The binder covers a largely greasy surface on the target, a nucleotidyltransferase family protein from a Verrucomicrobiota bacterium. Methionines, leucines and a phenylalanine dominate one part of it, a smaller hydrophobic patch forms another, and charged residues lie among them. Structures and outcomes alike are computed: no measured affinity supports any statement about binding here, and each one is a prediction.

Target sequence: MDEILQALNDAKVDYLLIGGMNFLLRHLPELTFDVDIWVRDDAANLEQLNCALRRLGAEWGRTEAEWRPVPDDWRWLQGQGLFCLTTRHGALDVFRDVRGLEGRFAECRARGLSSTTGTGVRFIGLCDEDMLACQEALPPAERKIRRMEILREAIRRAKTT

Starting binder, a minibinder: MIMNVNGFRFEIKEEGGKLYFEVADAAGRVIRYDEISEEEAEEIIRDYEEWLASGGRKHFSVY

Predicted structure:
């Protein structure tokens, strides 16, 4: 994780850490295999992102048999809203938009939580209310019920202090 | 059982007849620790083994 975030920071990518790793770092242990990021969806940011992805040796494929190095030109990132990538430092999922939070990157970033990894890498993570909104927007069978319970309790506690 | 993913160490431990799930970050510090059920431990192991069988390329649910 830390090397991926460092490469994004070095390229000045504007992103939020989301998903299981963000939840793990804030709340409770959960096995998670991917680093999930939500990126600001504009040409300037996607160009910087592609630079970082190239430095990370990122590969992309619609199926496991189709894994290819990401192109030099950033415009391939316009073809989908979600890219599931592999890098030399692990799996990376790139979201241009987030279900339940569509079109709200700037708002969610503004209320995001600034944090630092154990090795000193800085990032902004999606806040608890927005993480809960993501889970509530998923089909019921895909929701992580224990994660939702913990998020609701954390939100409740914050309101009563 | 020790599982290494994304530079983090995940470990299922048995202590006093109970199961625990421990996470250490890339700096080697234990950052999370919680009691888990046998069913939760079996699910964790199944997911990790499936991920290993894919060569670390299988993507699970992203939320």
């Amino acid at each position: 994780m830390d090397e991926i975030l460092q490469a994004l920071n070095d390229a000045k990518v504007d992103y939020l850490l989301i998903g299981g790793m963000n939840f793990l770092l804030r709340h409770l242990p959960e096995l998670t295999f991917d680093v999930d990021i939500w990126v600001r969806d504009d040409a300037a940011n996607l160009e910087q992102l592609n630079c970082a992805l190239r430095r990370l040796g990122a590969e992309w494929g619609r199926t496991e048999a189709e894994w290819r190095p990401v192109p030099d030109d950033w415009r391939w990132l316009q073809g989908q809203g979600l890219f599931c990538l592999t890098t030399r430092h692990g799996a990376l999922d790139v979201f241009r938009d987030v279900r339940g939070l569509e079109g709200r990157f700037a708002e969610c970033r503004a209320r995001g939580l600034s944090s630092t990894t154990g090795t000193g890498v800085r990032f902004i993570g999606l806040c608890d209310e927005d993480m809960l909104a993501c889970q509530e927007a998923l089909p019921p069978a895909e929701r992580k019920i224990r994660r939702m319970e913990i998020l609701r309790e954390a939100i409740r506690r914050a309101k009563t202090t | 059982m020790i599982m290494n993913v994304n530079g983090f160490r995940f470990e299922i431990k048995e202590e006093g007849g109970k199961l625990y799930f421990e996470v250490a970050d890339a700096a080697g510090r234990v950052i999370r620790y919680d009691e888990i059920s046998e069913e939760e431990a079996e699910e964790i192991i199944r997911d990790y083994e499936e991920w290993l069988a894919s060569g670390g390329r299988k993507h699970f649910s992203v939320y």

In the starting model, the binder's strands cover target residues Met1, Met21, Leu24, Leu25 and the loop from His27 to Phe33. Its helix adds Ile44, Asp47 and Trp51 against Leu31 and Phe33, while its C-terminal Val62 and Tyr63 reach Phe95, Val98 and Leu138. Each candidate below is compared with the parent, the best design so far.

### Candidate 1: Asn6Arg

Binder Asn6 sits in a loop. Its backbone hydrogen-bonds with the backbone of target Met1, and its side chain hydrogen-bonds to the backbone of Phe33. The change to arginine is predicted to be strongly deleterious, so the parent stays. The model places the complex without confidence, which leaves no contacts to read; a long, charged side chain probably suits these largely hydrophobic surroundings poorly.

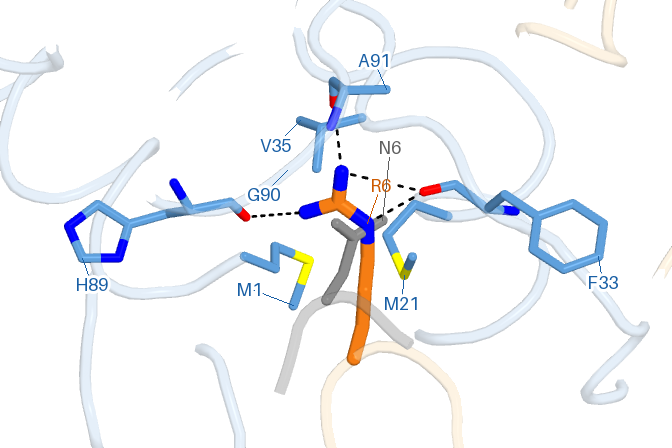
Asn6Arg, with the old side chain in gray, the new one in orange and target residues including Met1, Met21, Phe33 and Val35 in blue. Dashes in these pictures mark polar contacts in a single prediction; some don't hold up in repeat predictions, and the text doesn't count them.

### Candidate 2: Met3Phe

Met3, on the binder's first strand, only grazes target Leu31. With phenylalanine in its place, the candidate is predicted to bind more weakly, and the parent is kept. Phe3 makes no lasting contact with the target. Losing so slight a touch hardly accounts for the result.

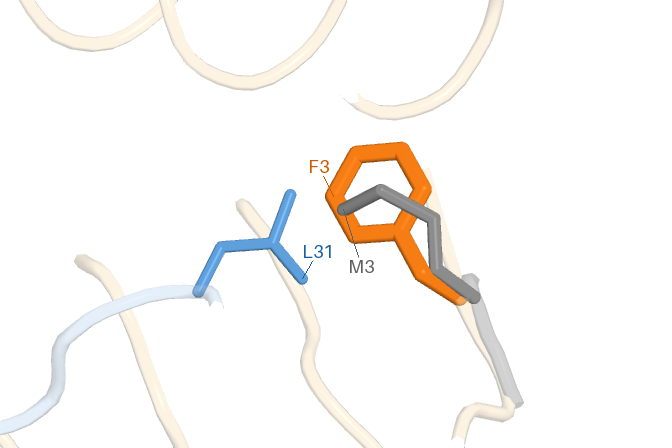
Met3Phe beside target Leu31.

### Candidate 3: Glu49Arg

Glu49 lies on the helix and has no lasting contact with the target. Its change to arginine reverses the charge, yet is predicted to be neutral, and the parent is unchanged. Arg49 finds no steady partner either, which fits a position that plays little direct part in the interface.

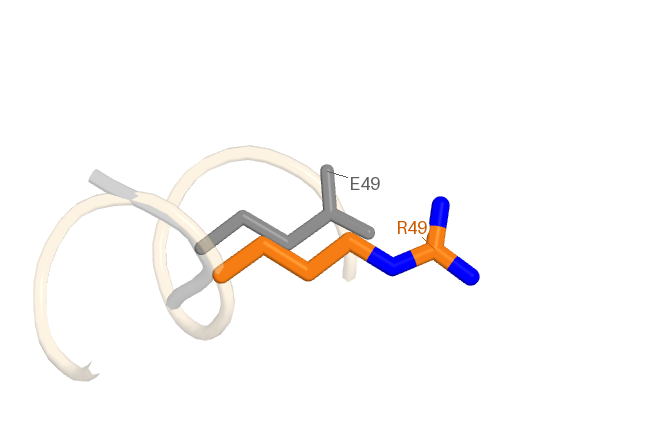
Glu49Arg on the binder's helix, with no target residue close enough to be drawn.

### Candidate 4: Phe8Gln

Phe8, on the second strand, rests against target Met1, Met21, Leu24 and Leu25. Replacing it with glutamine is expected to hurt badly, and the parent remains. The predicted pose is too uncertain to show what Gln8 does. The likely cost is the aromatic ring, for which a polar amide is a poor substitute among such hydrophobic neighbours.

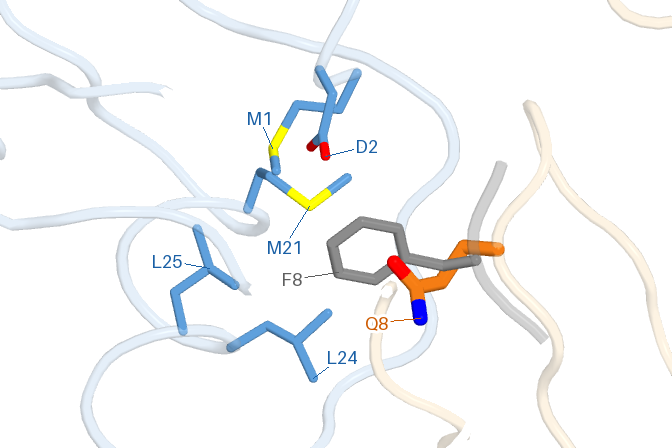
Phe8Gln among target residues Met1, Asp2, Met21, Leu24 and Leu25.

### Candidate 5: Phe8Lys

The same phenylalanine, with the same hydrophobic contacts, now becomes lysine. The modelled interface deteriorates sharply, and the change is not carried forward. Again no reliable placement emerges. Target Asp2 is nearby, but a positive charge apparently does not make up for the lost ring.

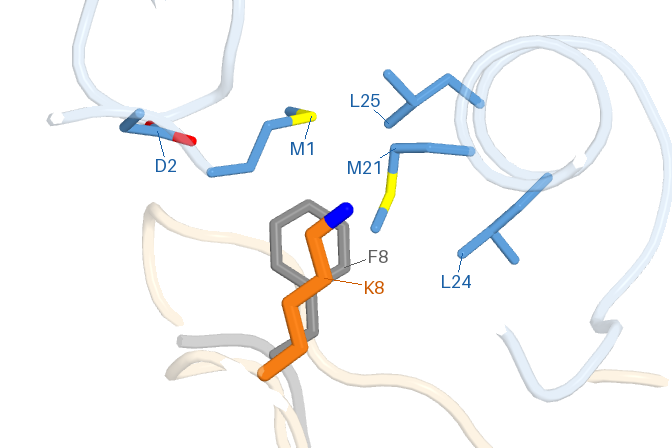
Phe8Lys, laid onto the earlier design's pose, near target Met1, Asp2, Met21, Leu24 and Leu25.

### Candidate 6: Val23Ile

Val23, on the third strand, sits against target Leu24 and Pro29. Isoleucine keeps the hydrophobic character and adds a little bulk. Even so, the candidate is predicted to bind much more weakly, and valine stays in the parent. The model is not sure of the binding pose, so the contacts cannot explain the loss; the added size may be poorly tolerated.

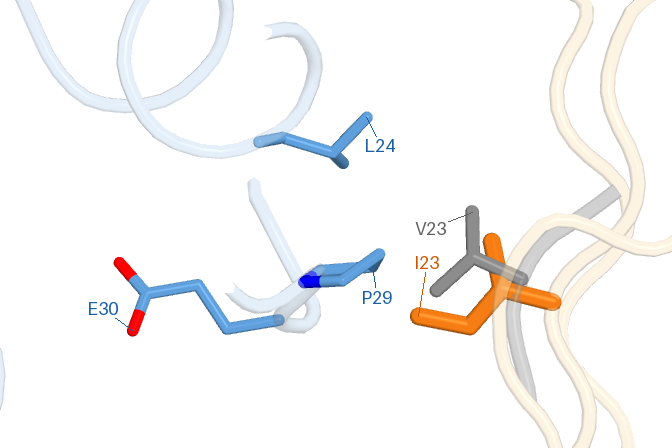
Val23Ile near target Leu24, Pro29 and Glu30.

### Candidate 7: Arg29Gln

Arg29 is a loop residue that lightly brushes target Gly118. Its change to glutamine removes a positive charge. The prediction is neutral, and the parent keeps its arginine. Gln29 has no steady contact with the target, so little seems to depend on the original touch.

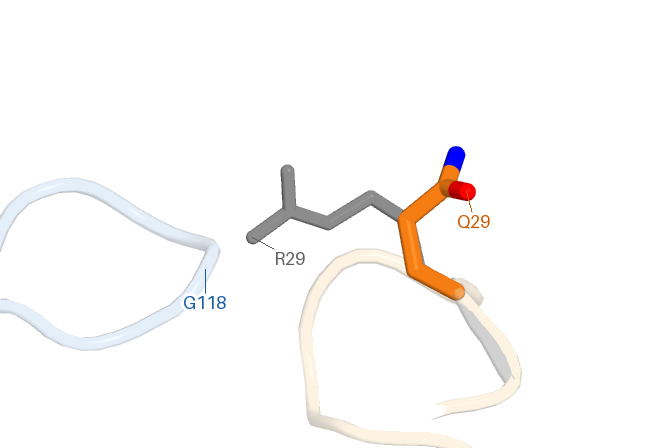
Arg29Gln near target Gly118.

### Candidate 8: Phe21Tyr with Tyr63Phe

Two changes arrive together. Phe21, on the third strand, covers target Pro29, Glu30 and Leu31. Tyr63, near the C-terminus, lies against Phe95, Val98 and Leu138; its side chain hydrogen-bonds to the backbone of Arg99, and its own backbone hydrogen-bonds to Arg147. The pair is predicted to be strongly deleterious, and the parent stands. Without a trustworthy pose, the blame cannot be divided, although Phe63 has no hydroxyl with which to keep the side-chain hydrogen bond.

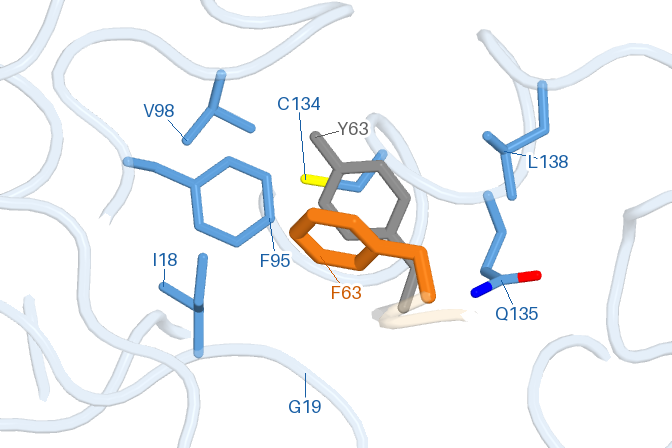
Tyr63Phe, one of the paired changes, among target residues including Phe95, Val98, Cys134 and Leu138.

### Candidate 9: Phe8Tyr

Position 8 returns, with Phe8 still set against target Met1, Met21, Leu24 and Leu25. Tyrosine keeps the ring and adds a hydroxyl. This time the candidate is predicted to bind more tightly, and it becomes the new parent. Tyr8 stays against Met1 and Met21 and gains a hydrogen bond to Asp2. Keeping an aromatic surface while adding a polar partner is the probable reason.

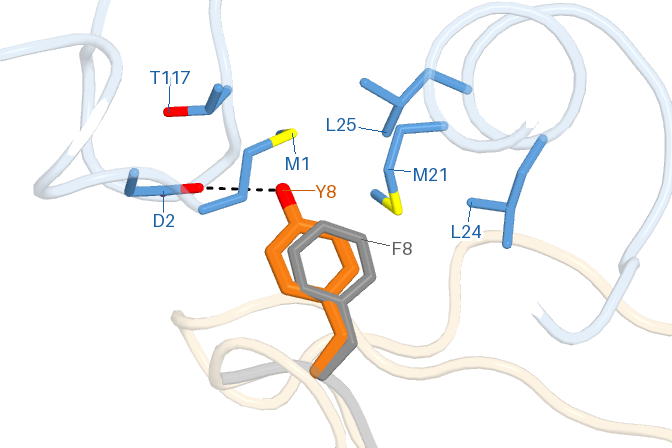
Phe8Tyr near target Met1, Asp2, Met21, Leu24, Leu25 and Thr117.

### Candidate 10: Tyr8Asp with Tyr48Trp

In the new parent, Tyr8 touches Met1 and Met21 and hydrogen-bonds to Asp2. Tyr48, on the helix, has only light contact with Leu31 and Phe33. Changing them to aspartate and tryptophan is predicted to be severely deleterious, so both tyrosines stay. No dependable pose results. Asp8 loses the ring and brings a negative charge near target Asp2, a plausible problem, but the share due to Trp48 is unknown.

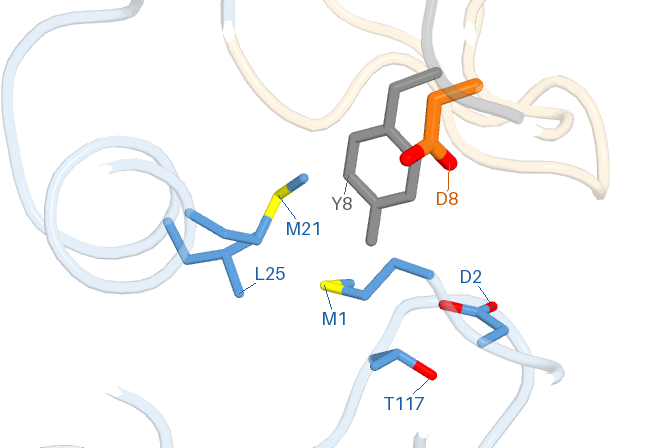
Tyr8Asp, one of the paired changes, near target Met1, Asp2, Met21, Leu25 and Thr117.

### Candidate 11: Asp47Leu

Asp47 lies on the helix, against target Phe33. Leucine exchanges its charge for a hydrophobic side chain. The predicted effect is neutral, and the parent keeps aspartate. Leu47 also rests on Phe33, so the contact survives either way.

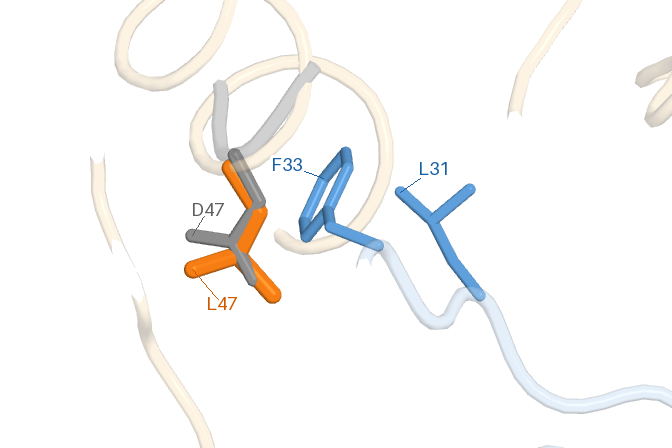
Asp47Leu near target Leu31 and Phe33.

### Candidate 12: Ala26Ser

Ala26, in a loop, is in marginal contact with target Asp2 and Thr119. Serine adds only a hydroxyl, but the modelled interface deteriorates, and alanine is retained. Ser26 has the same marginal contacts, which leave the result unexplained.

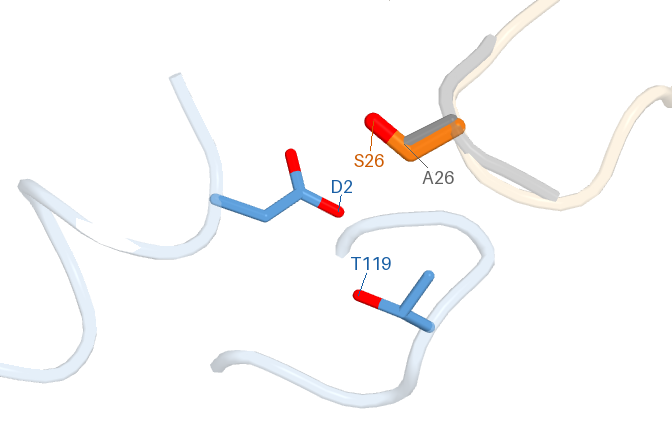
Ala26Ser near target Asp2 and Thr119.

### Candidate 13: Glu49Arg with Val62Ile

Glu49 still has no steady target contact, while Val62, in the C-terminal loop, now rests against target Leu138. They change together to arginine and isoleucine. The combination is predicted to be beneficial, and both changes enter the parent. Arg49 remains without a partner, whereas Ile62 reaches Phe95 as well as Leu138, and binder Ser61 gains a hydrogen bond to Lys144. Since Glu49Arg alone was neutral in the starting design, the larger hydrophobic side chain at 62 is the likelier source of the gain, though it is not tested alone.

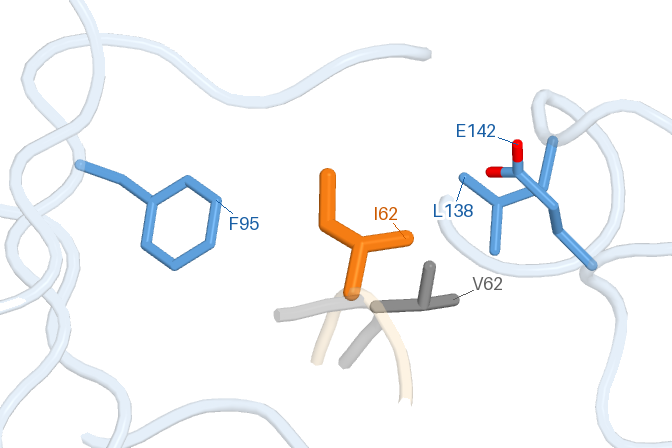
Val62Ile, one of the paired changes, near target Phe95, Leu138 and Glu142.

### Candidate 14: Trp51Leu with Phe60Tyr

Trp51 on the helix and Phe60 in the C-terminal loop both press against target Phe33. Their joint change to leucine and tyrosine is expected to hurt, and the parent is unchanged. Leu51 still meets Phe33, but Tyr60 shifts to a faint touch on Cys84. Tyr48 newly covers Phe33, while the Ser61 bond to Lys144 and the Ile62 contact with Phe95 disappear. Reduced aromatic cover over Phe33 may contribute, but the two effects cannot be separated.

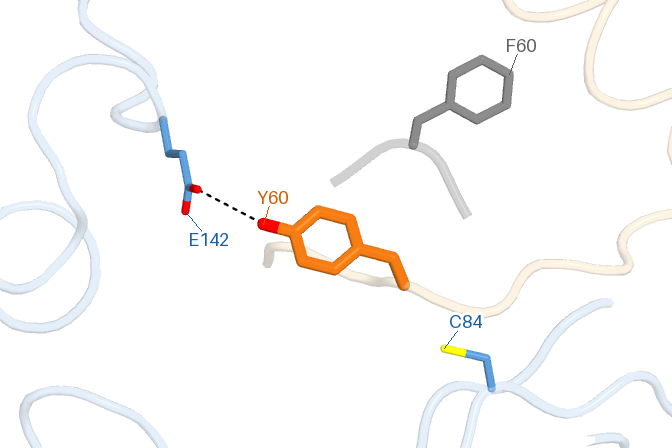
Phe60Tyr, one of the paired changes, near target Cys84 and Glu142, with the old binder laid onto the new pose.

### Candidate 15: Asn6Leu

Asn6 retains its backbone bond with Met1 and its side-chain bond to the backbone of Phe33. Leucine cannot make the second. Nevertheless, the modelled interface improves, and Leu6 joins the parent. The bond with Met1 persists, and the new side chain lies against Met1, Met21, Phe33, Asp34, Val35 and Gly90, while Ser61 loses its bond to Lys144. Hydrophobic contact probably outweighs the lost polar ones.

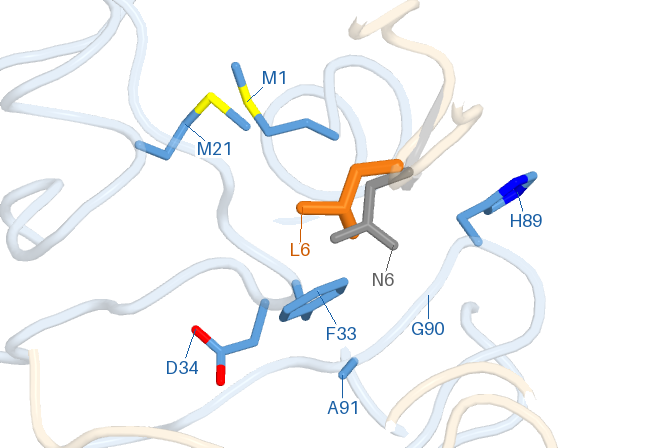
Asn6Leu among target residues including Met1, Met21, Phe33, Asp34 and Gly90.

### Candidate 16: Phe21Asn with Asp34Val

Phe21 covers Pro29, Glu30 and Leu31. Asp34, on the fourth strand, touches Leu28 and Pro29 and forms a salt bridge with target Arg146. With asparagine and valine instead, the candidate is predicted to bind far more weakly, and the parent is kept. Asn21 retains only a trace of contact with Pro29; Val34 still meets Pro29 but, being uncharged, cannot form the salt bridge. Either loss could matter, and the pair does not separate them.

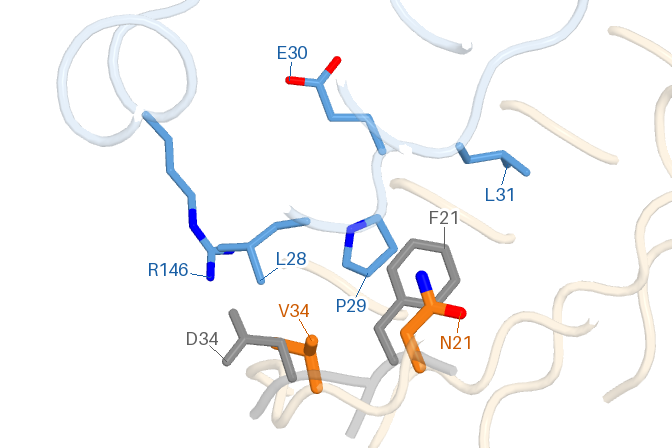
Phe21Asn and Asp34Val near target Leu28, Pro29, Glu30, Leu31 and Arg146.

### Candidate 17: Val23Phe with Arg32Leu

Val23 rests on Leu24 and Pro29. Arg32, on the fourth strand, lies along Leu24, Leu28 and Pro29, and its side chain hydrogen-bonds to the backbone of Leu24, Leu25 and His27. The change to phenylalanine and leucine is predicted to be highly deleterious, leaving the parent in place. Phe23 adds contact with Leu25, and Leu32 with His27, but Leu32 cannot replace arginine's hydrogen bonds. That loss is a reasonable suspect, with the effect of Phe23 unresolved.

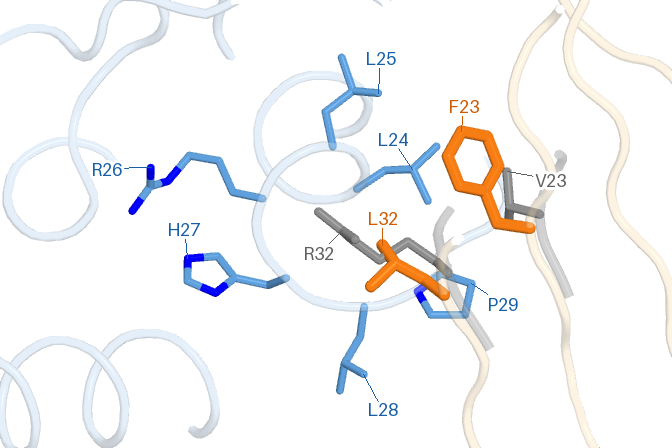
Val23Phe and Arg32Leu near target Leu24, Leu25, Arg26, His27, Leu28 and Pro29.

### Candidate 18: Leu6Trp

Leu6 keeps its backbone bond with Met1 and touches Met1, Met21, Phe33, Asp34, Val35 and Gly90. Tryptophan is hydrophobic too, but much larger. The prediction is a large loss, and leucine stays. Trp6 gains Thr32 and a side-chain hydrogen bond to the backbone of Phe33, yet gives up Asp34, Val35 and Gly90. Its size is the likely difficulty.

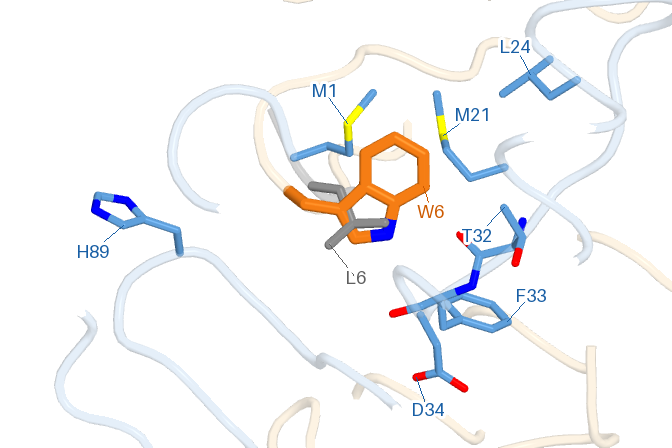
Leu6Trp among target residues including Met1, Met21, Thr32, Phe33 and Asp34.

### Candidate 19: His59Tyr

His59, in the C-terminal loop, hydrogen-bonds to target Asp34 and touches Cys84. Tyrosine is predicted to be neutral here, so the parent keeps histidine. Tyr59 loses the bond to Asp34 but rests against Asp93 as well as Cys84, an exchange that may roughly balance.

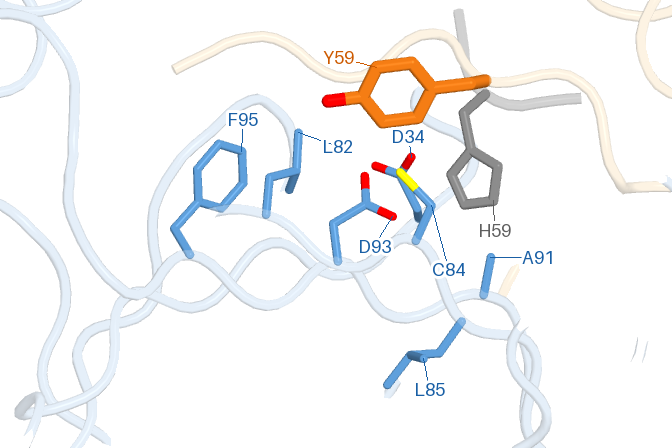
His59Tyr among target residues including Asp34, Cys84, Asp93 and Phe95.

### The final design

The best design is the parent from candidate 15, carrying Asn6Leu, Phe8Tyr, Glu49Arg and Val62Ile. It is predicted to bind far more tightly than the starting binder.

Final binder sequence: MIMNVLGYRFEIKEEGGKLYFEVADAAGRVIRYDEISEEEAEEIIRDYREWLASGGRKHFSIY

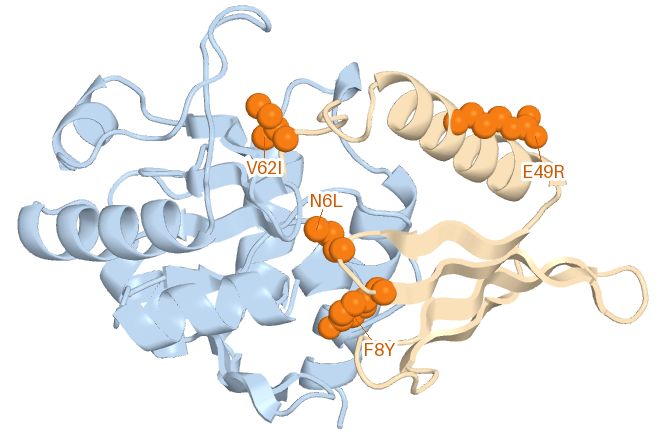
The whole final complex, with the target in pale blue, the binder in pale orange and the changed side chains as orange spheres.

### What this target wants from a binder

The predictions favor a hydrophobic side chain of moderate size at position 6, facing Met1, Met21 and Phe33: leucine does better than asparagine, while arginine and tryptophan both fare badly. Position 8 calls for an aromatic residue, best as tyrosine, which also reaches Asp2. Glutamine and lysine fail there, as does aspartate in a paired change.

Around Leu24 to Leu31, the predictions favor keeping Val23, since isoleucine alone is costly. Phe21, Arg32 and Asp34 look valuable for their hydrophobic cover, hydrogen bonds and salt bridge respectively, but they are tested only in pairs. The same caution applies to Trp51 and Phe60 over Phe33, and to Tyr63 at the C-terminal patch. Isoleucine at 62 is favored there, though its gain comes alongside Glu49Arg.

Positions 29, 47 and 59 tolerate the single changes tried, as does 49 in the starting design. Small contacts are no guarantee of freedom, however: Met3Phe and Ala26Ser are both predicted to hurt, for reasons the contacts do not show. What the predictions advise against is charge at position 6, loss of the ring at position 8, and added bulk where the fit already seems close, as at Val23 and Leu6.